User: The target is eukaryotic large ribosomal subunit protein eL38.

Target sequence: MPKQIQEIKDFLLTARRADAKSVKIKKNKDNVKFKVRCSRYLYTLVINDNEKADKLRQSLPPGLQVKDLKKSD

Starting nanobody: EVQLVESGGGLVQAGGSLRLSCAASGFIISKYLLDWYRQAPGKQRVVVASIYPNDDPHYSNSVKGRFTISRDNAKNTVYLQMNSLKPEDTAVYYCAALYIEDSPLYLINYWGQGTQVTVSS

This is the structural model for those sequences.
């Protein structure tokens, strides 16, 4: 079941969970979406600022598989 | 100089207990998210316990009910009490500290060097 996270702090805390398996990053025209897959839920954070998105990517915890998804038109 | 120094690791029999300590210097832990990670041989480093600045703890399913994270802000130290230890708990345990500001986005992420825990059957 997907859930949307509104704050970067909460997303990072979710990504640090032991049941977090992977993060998918999708760059769209107007935003960047980060999706962390946990055992029960897929959690999504939407960032409109490319600089913040880049900093968030660099701050993801070790041991978490990160996948960059192909852009959509 | 910023340091996180773990101690309390060692060799212990299955069913036994250990208490890990992580002493911080060069910064005050009270505003940080504090984690314990572990890395078993040939495996990725994974989080097992976290404690938020408001003292809200979180645990992985594999350690929940057996491990307790706590902090002592006066001693600038975070602890991991590990009970009912199993051979699967054998790993290097790392302390980590994360500070986040949202506006502007600013992150500080500190790591210790690790302490070995070995659980024999």
């Amino acid at each position: 079941m997907p859930k949307q996270i509104q704050e970067i702090k909460d997303f990072l805390l979710t990504a640090r969970r032991a049941d977090a398996k992977s993060v998918k990053i999708k760059k769209n025209k107007d935003n960047v979406k980060f999706k962390v897959r946990c055992s029960r839920y897929l959690y999504t954070l939407v960032i409109n600022d490319n600089e913040k998105a880049d900093k968030l990517r660099q701050s993801l915890p070790p041991g978490l598989q990160v996948k960059d998804l192909k852009k959509s038109d | 100089e910023v340091q996180l120094v773990e101690s309390g690791g060692g060799l212990v029999q299955a069913g036994g207990s250990l208490r890990l300590s992580c002493a911080a210097s060069g910064f005050i832990i009270s505003k940080y998210l504090l984690d314990w990670y572990r890395q078993a041989p040939g495996k990725q480093r994974v989080v097992v316990a976290s404690i938020y600045p408001n003292d809200d703890p979180h645990y992985s399913n594999s350690v929940k009910g057996r491990f307790t994270i706590s902090r002592d802000n006066a001693k600038n130290t975070v602890y991991l009490q590990m009970n009912s230890l199993k051979p699967e708990d054998t790993a290097v345990y790392y302390c980590a500290a994360l500070y986040i500001e949202d506006s502007p986005l600013y992150l500080i992420n500190y790591w210790g060097q690790g302490t070995q825990v070995t659980v024999s059957s």

All structures and effects on binding here are computed from a model's assessment of the interface, not measured.

Round 1 makes the binder edit L105Y. What happens?

Reply: L105, in CDR3, lies against target I8, K52 and K55, with a backbone hydrogen bond to K55. With tyrosine, the modelled interaction gets weaker. No reliable pose emerges, but the larger ring may fit poorly in the loop as it stands.

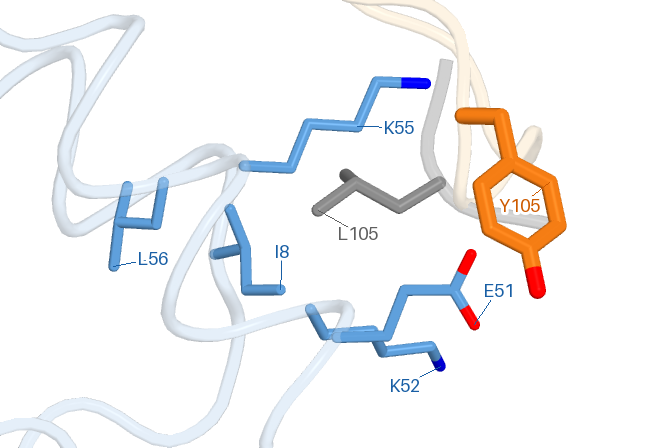
L105Y overlaid on the earlier pose, with the old side chain gray, the new one orange, and target residues including I8, K52 and K55 blue. Only one of the repeated predictions is pictured each time, with dashes for its possible hydrogen bonds; the text goes by what most predictions agree on, which may be fewer bonds.

User: What about D35E in round 2?

Reply: D35, in CDR1, forms a salt bridge with target R16. The edit is predicted to be neutral. Glutamate keeps the bridge while contacts elsewhere rearrange, suggesting that either acid can serve. The design retains D35.

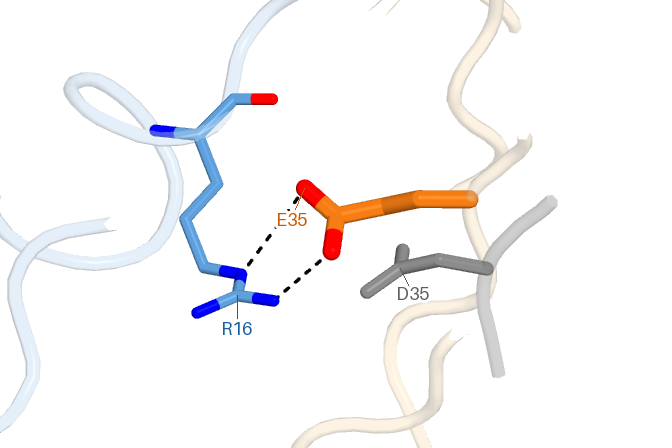
D35E beside target R16.

User: And Y106D in round 3?

Reply: Y106, in CDR3, has no consistent target contact. Aspartate is predicted to be deleterious. The variant's placement is uncertain, and the contacts do not explain the loss.

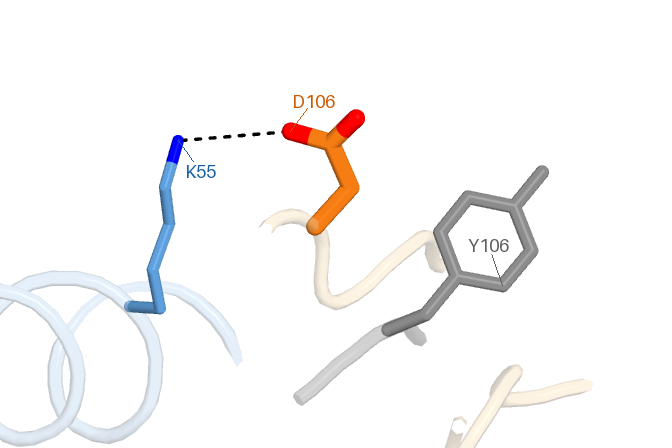
Y106D near target K55.

User: Round 4 combines L98D, L105Y, L107H and N109H. How does it fare?

Reply: All sit in CDR3. L98 touches target R16, L105 meets I8, K52 and K55, L107 meets K55 and S59, and N109 grazes R16. The modelled interaction weakens, leaving no dependable pose. Replacing three leucines with more polar residues may cost packing, though no single edit can be blamed.

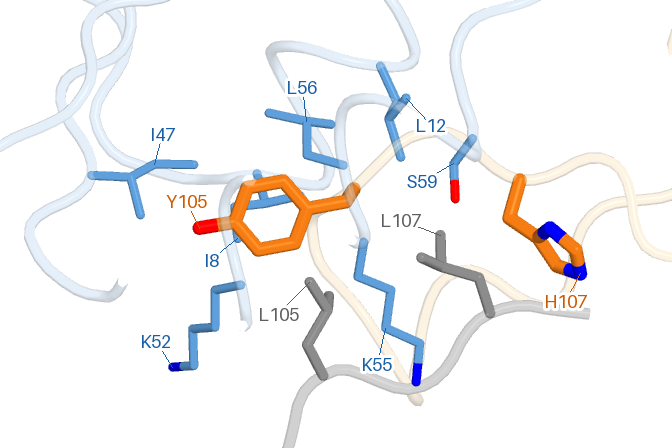
L105Y and L107H overlaid on the earlier pose, near target I8, K55 and S59.

User: What does I100D do in round 5?

Reply: I100, in CDR3, rests against target K9 and L12. This edit is predicted to be deleterious. The new contacts are unclear, but a short, charged side chain probably suits neither leucine nor the hydrocarbon stem of lysine.

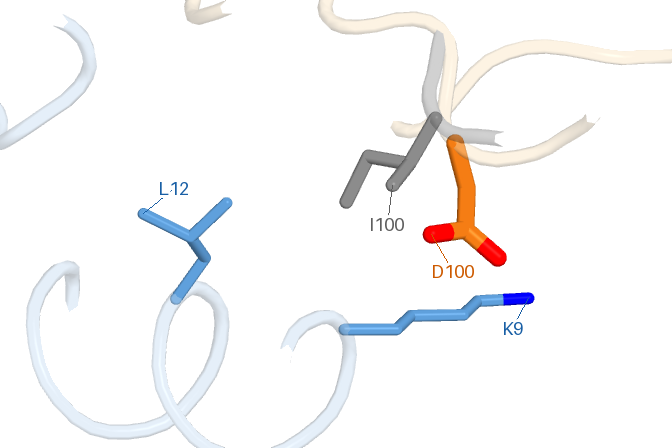
I100D overlaid on the earlier pose, beside target K9 and L12.

User: Round 6 tries Y106E. What is the result?

Reply: Again, Y106 has no regular partner on the target. Glutamate is predicted to be neutral, although its pose is uncertain, and it is not kept. Since the two acids fare differently, negative charge alone seems not to explain round 3.

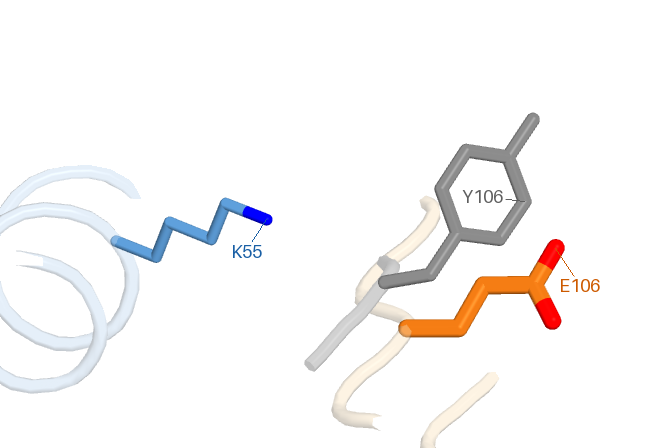
Y106E near target K55.

User: How about L33A, L34M, Y106D and N109R in round 7?

Reply: In CDR1, L33 touches target L13 and L34 has no lasting contact. In CDR3, Y106 has none either, and N109 brushes target R16. The modelled interaction gets weaker, with no clear binding geometry. Y106D may contribute, given its result alone.

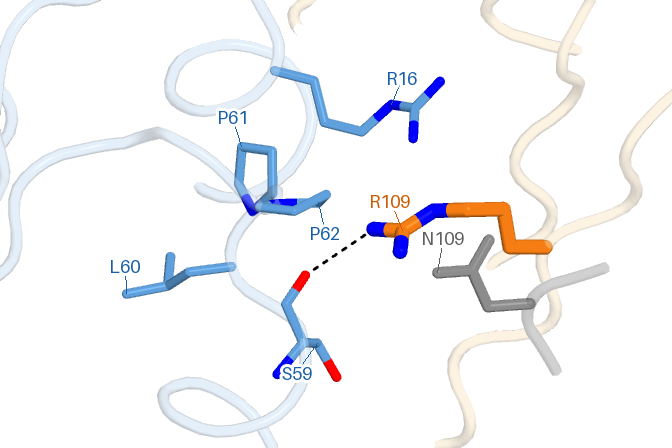
N109R near target R16, S59 and P61.

User: What follows from Y52W in round 8?

Reply: Y52, in CDR2, leans on target L13. The modelled interaction stays about the same. Tryptophan keeps that contact and also reaches target K9, so a larger ring seems tolerated without benefit. Y52 stays.

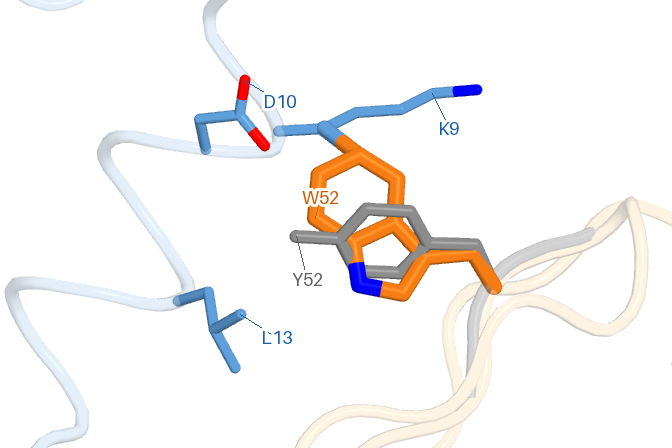
Y52W near target K9, D10 and L13, with the old binder overlaid on the new pose.

User: And L107H by itself in round 9?

Reply: L107 sits against K55 and S59 on a target helix. Histidine is predicted to be deleterious. The binder cannot be placed reliably, but a polar ring may pack less well there than an aliphatic side chain. The starting nanobody remains the best design so far.

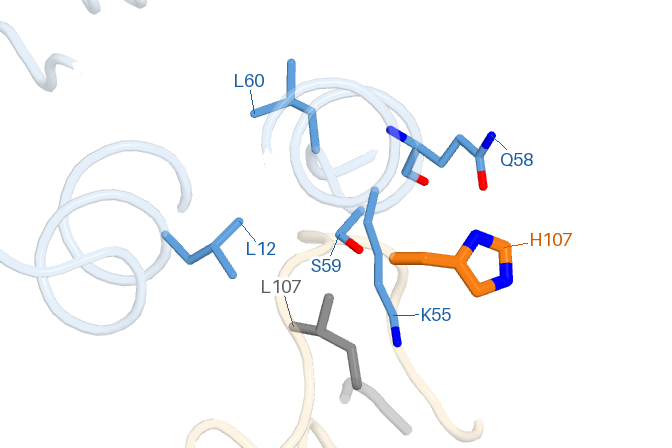
L107H overlaid on the earlier pose, near target L12, K55 and S59.

User: Round 10 brings L98F. What changes?

Reply: L98, in CDR3, contacts only target R16. With phenylalanine, the modelled interaction gets stronger. The ring reaches target L12 and L13 as well as R16, probably covering a hydrophobic patch that leucine cannot span. In CDR2, S50 gains a hydrogen bond to the target A18 backbone, and Y52 and H58 meet target R17. Some contacts go, including binder Y37's hydrogen bond to R16. This becomes the best design so far.

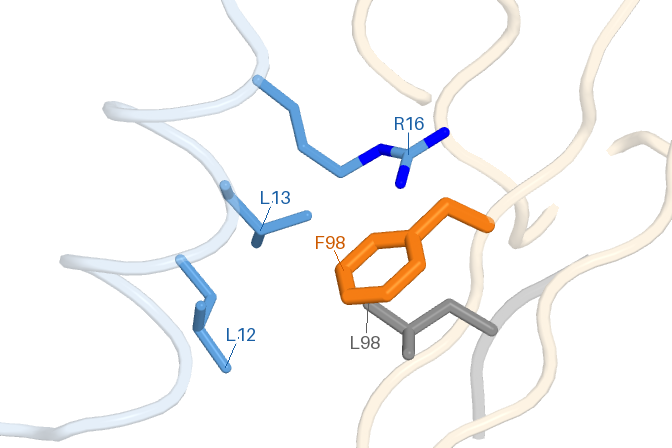
L98F beside target L12, L13 and R16.

User: Round 11 adds H58L, I100V, P104T and L105N to that design. How does it compare?

Reply: H58 touches target R17. In CDR3, I100 now meets target K9, L12 and L13, P104 has no stable partner, and L105 meets target I8 and K55. The modelled interaction becomes far weaker, and the pose is unresolved. Lost packing at binder positions 58 or 105 is plausible, but the effects cannot be separated.

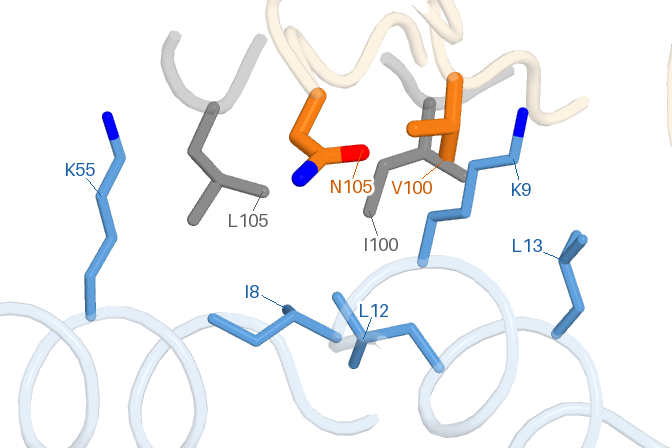
L105N and I100V overlaid on the earlier pose, near target I8, K9, L12 and K55.

User: What about S50M, Y59L, A96D and F98Y in round 12?

Reply: In CDR2, S50 bonds to the target A18 backbone and Y59 skims A18 and D19. In CDR3, A96 grazes target R16 and F98 covers L12, L13 and R16. The set is predicted to be strongly deleterious and gives no trustworthy pose. Methionine cannot donate serine's hydrogen bond, and tyrosine brings a hydroxyl to a largely nonpolar patch, so either could contribute. Only L98F carries forward.

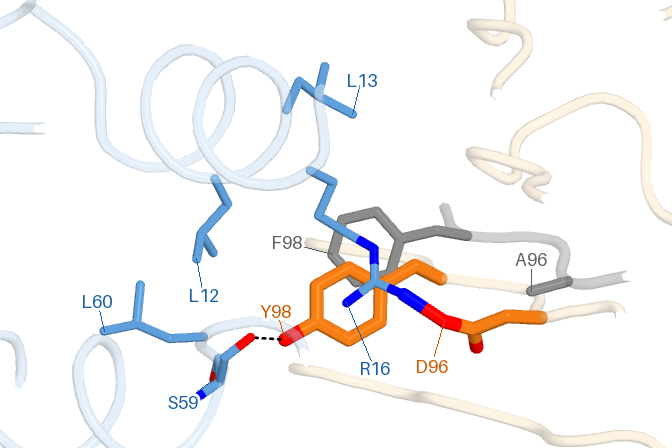
F98Y and A96D near target L12, L13 and R16.

User: Round 13 combines L33A, I100V, L105Y and L107I. What is predicted?

Reply: L33 contacts target L13 and R16, I100 contacts K9, L12 and L13, L105 contacts I8 and K55, and L107 contacts S59. Together, the edits are predicted to be beneficial, and all enter the best design so far.

Y105 keeps its predecessor's partners, adds target L12 and hydrogen bonds to S59. I107 also reaches L12, while the smaller V100 releases it and A33 only brushes L13. Binder Y52 gains hydrogen bonds to the target backbone at R16 and R17. L105Y alone is predicted to be deleterious in the starting design, so its altered neighbours, possibly including F98, may help accommodate the ring. No edit can take sole credit.

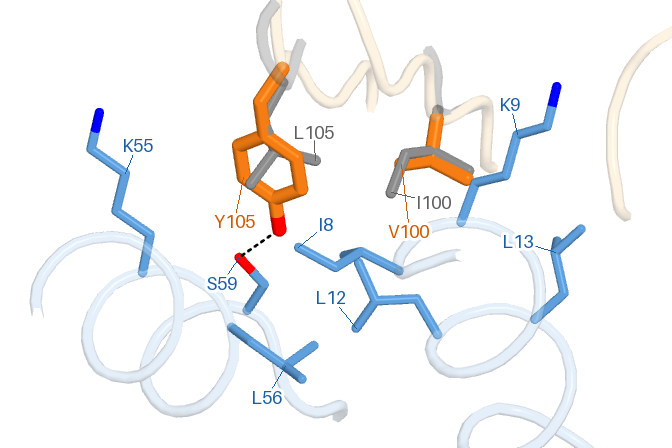
L105Y and I100V near target I8, K9, L12, K55 and S59.

User: How does D102Y fare in round 14?

Reply: D102, in CDR3, touches target K9 and hydrogen bonds to its backbone, but lies near the like charge of target E7. The modelled interaction gets much weaker. Tyrosine hardly reaches K9, binder Y52 loses target R16, and Y105 loses target L12. The backbone bond probably anchors the loop and outweighs any repulsion, and D102 stays.

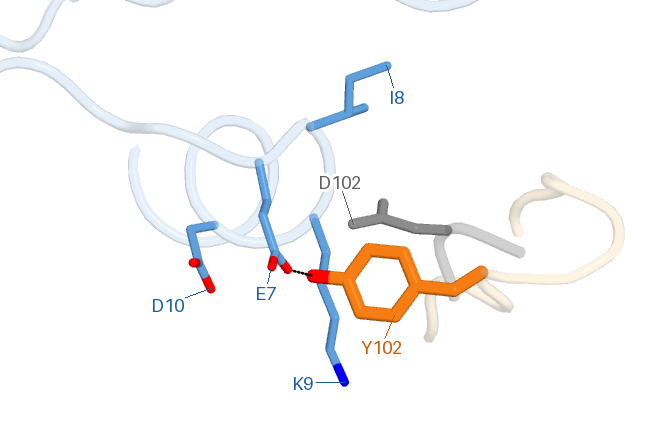
D102Y near target E7, I8, K9 and D10.

User: What does N109R do alone in round 15?

Reply: N109 makes only glancing contact with target R16. Arginine is predicted to be beneficial and joins the best design so far. It hydrogen bonds to the target S59 backbone, probably thanks to its longer reach. Binder Y52 loses its bonds to the target backbone, while binder I51 gains a backbone bond to R16 and A33 settles against that same residue. This edit also appears in round 7, so a losing combination can contain an edit that helps in another setting.

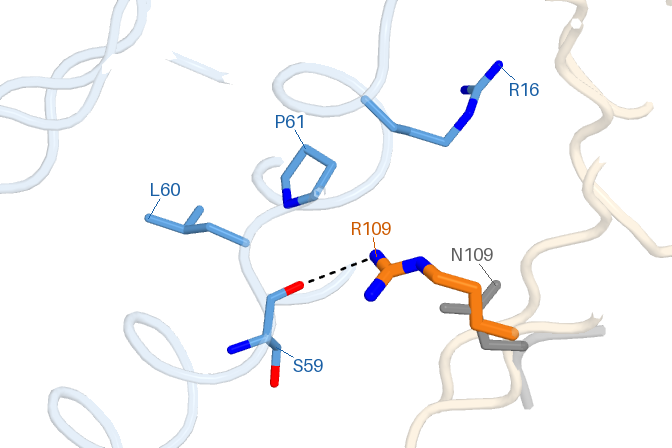
N109R near target R16, S59, L60 and P61.

User: And H58G in round 16?

Reply: H58, in CDR2, now hydrogen bonds to target R17 and lies against R17 and D19. Glycine is predicted to be strongly deleterious. It scarcely touches that target loop, and the pose shifts. Binder D55 gains a salt bridge with target R17, but D35 loses its bridge with R16. Histidine likely helps hold the binder's orientation, and it is retained.

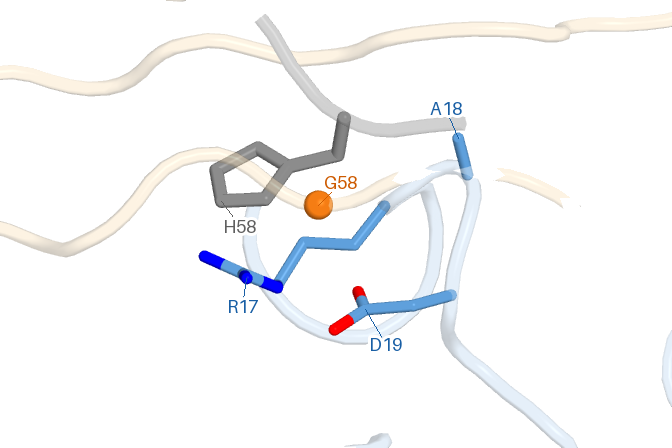
H58G near target R17, A18 and D19.

User: Which design is best overall, and what does this target want?

Reply: The round 15 design is best, carrying L33A, L98F, I100V, L105Y, L107I and N109R. Its modelled interaction is far stronger than the starting design's, with moderate confidence in the interface.

Final sequence: EVQLVESGGGLVQAGGSLRLSCAASGFIISKYALDWYRQAPGKQRVVVASIYPNDDPHYSNSVKGRFTISRDNAKNTVYLQMNSLKPEDTAVYYCAAFYVEDSPYYIIRYWGQGTQVTVSS

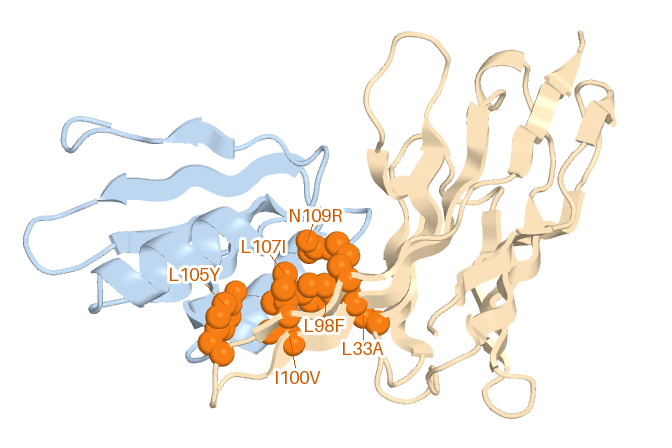
The final complex, with the target pale blue, the binder pale orange, and side chains that differ from the start as orange spheres.

The predictions favor hydrophobic CDR3 side chains against the target helices bearing I8, L12, L13 and S59. That means phenylalanine at binder position 98, aliphatic residues at 100 and 107, and tyrosine at 105 when its accompanying edits are present. Around these, they favor polar anchors: an acid at 35 for target R16, histidine at 58 for R17, and D102, R109 and possibly S50 for the target backbone at K9, S59 and A18, respectively. They disfavor aspartate at 100 or 106, histidine at 107, tyrosine at 102 and removal of the side chain at 58.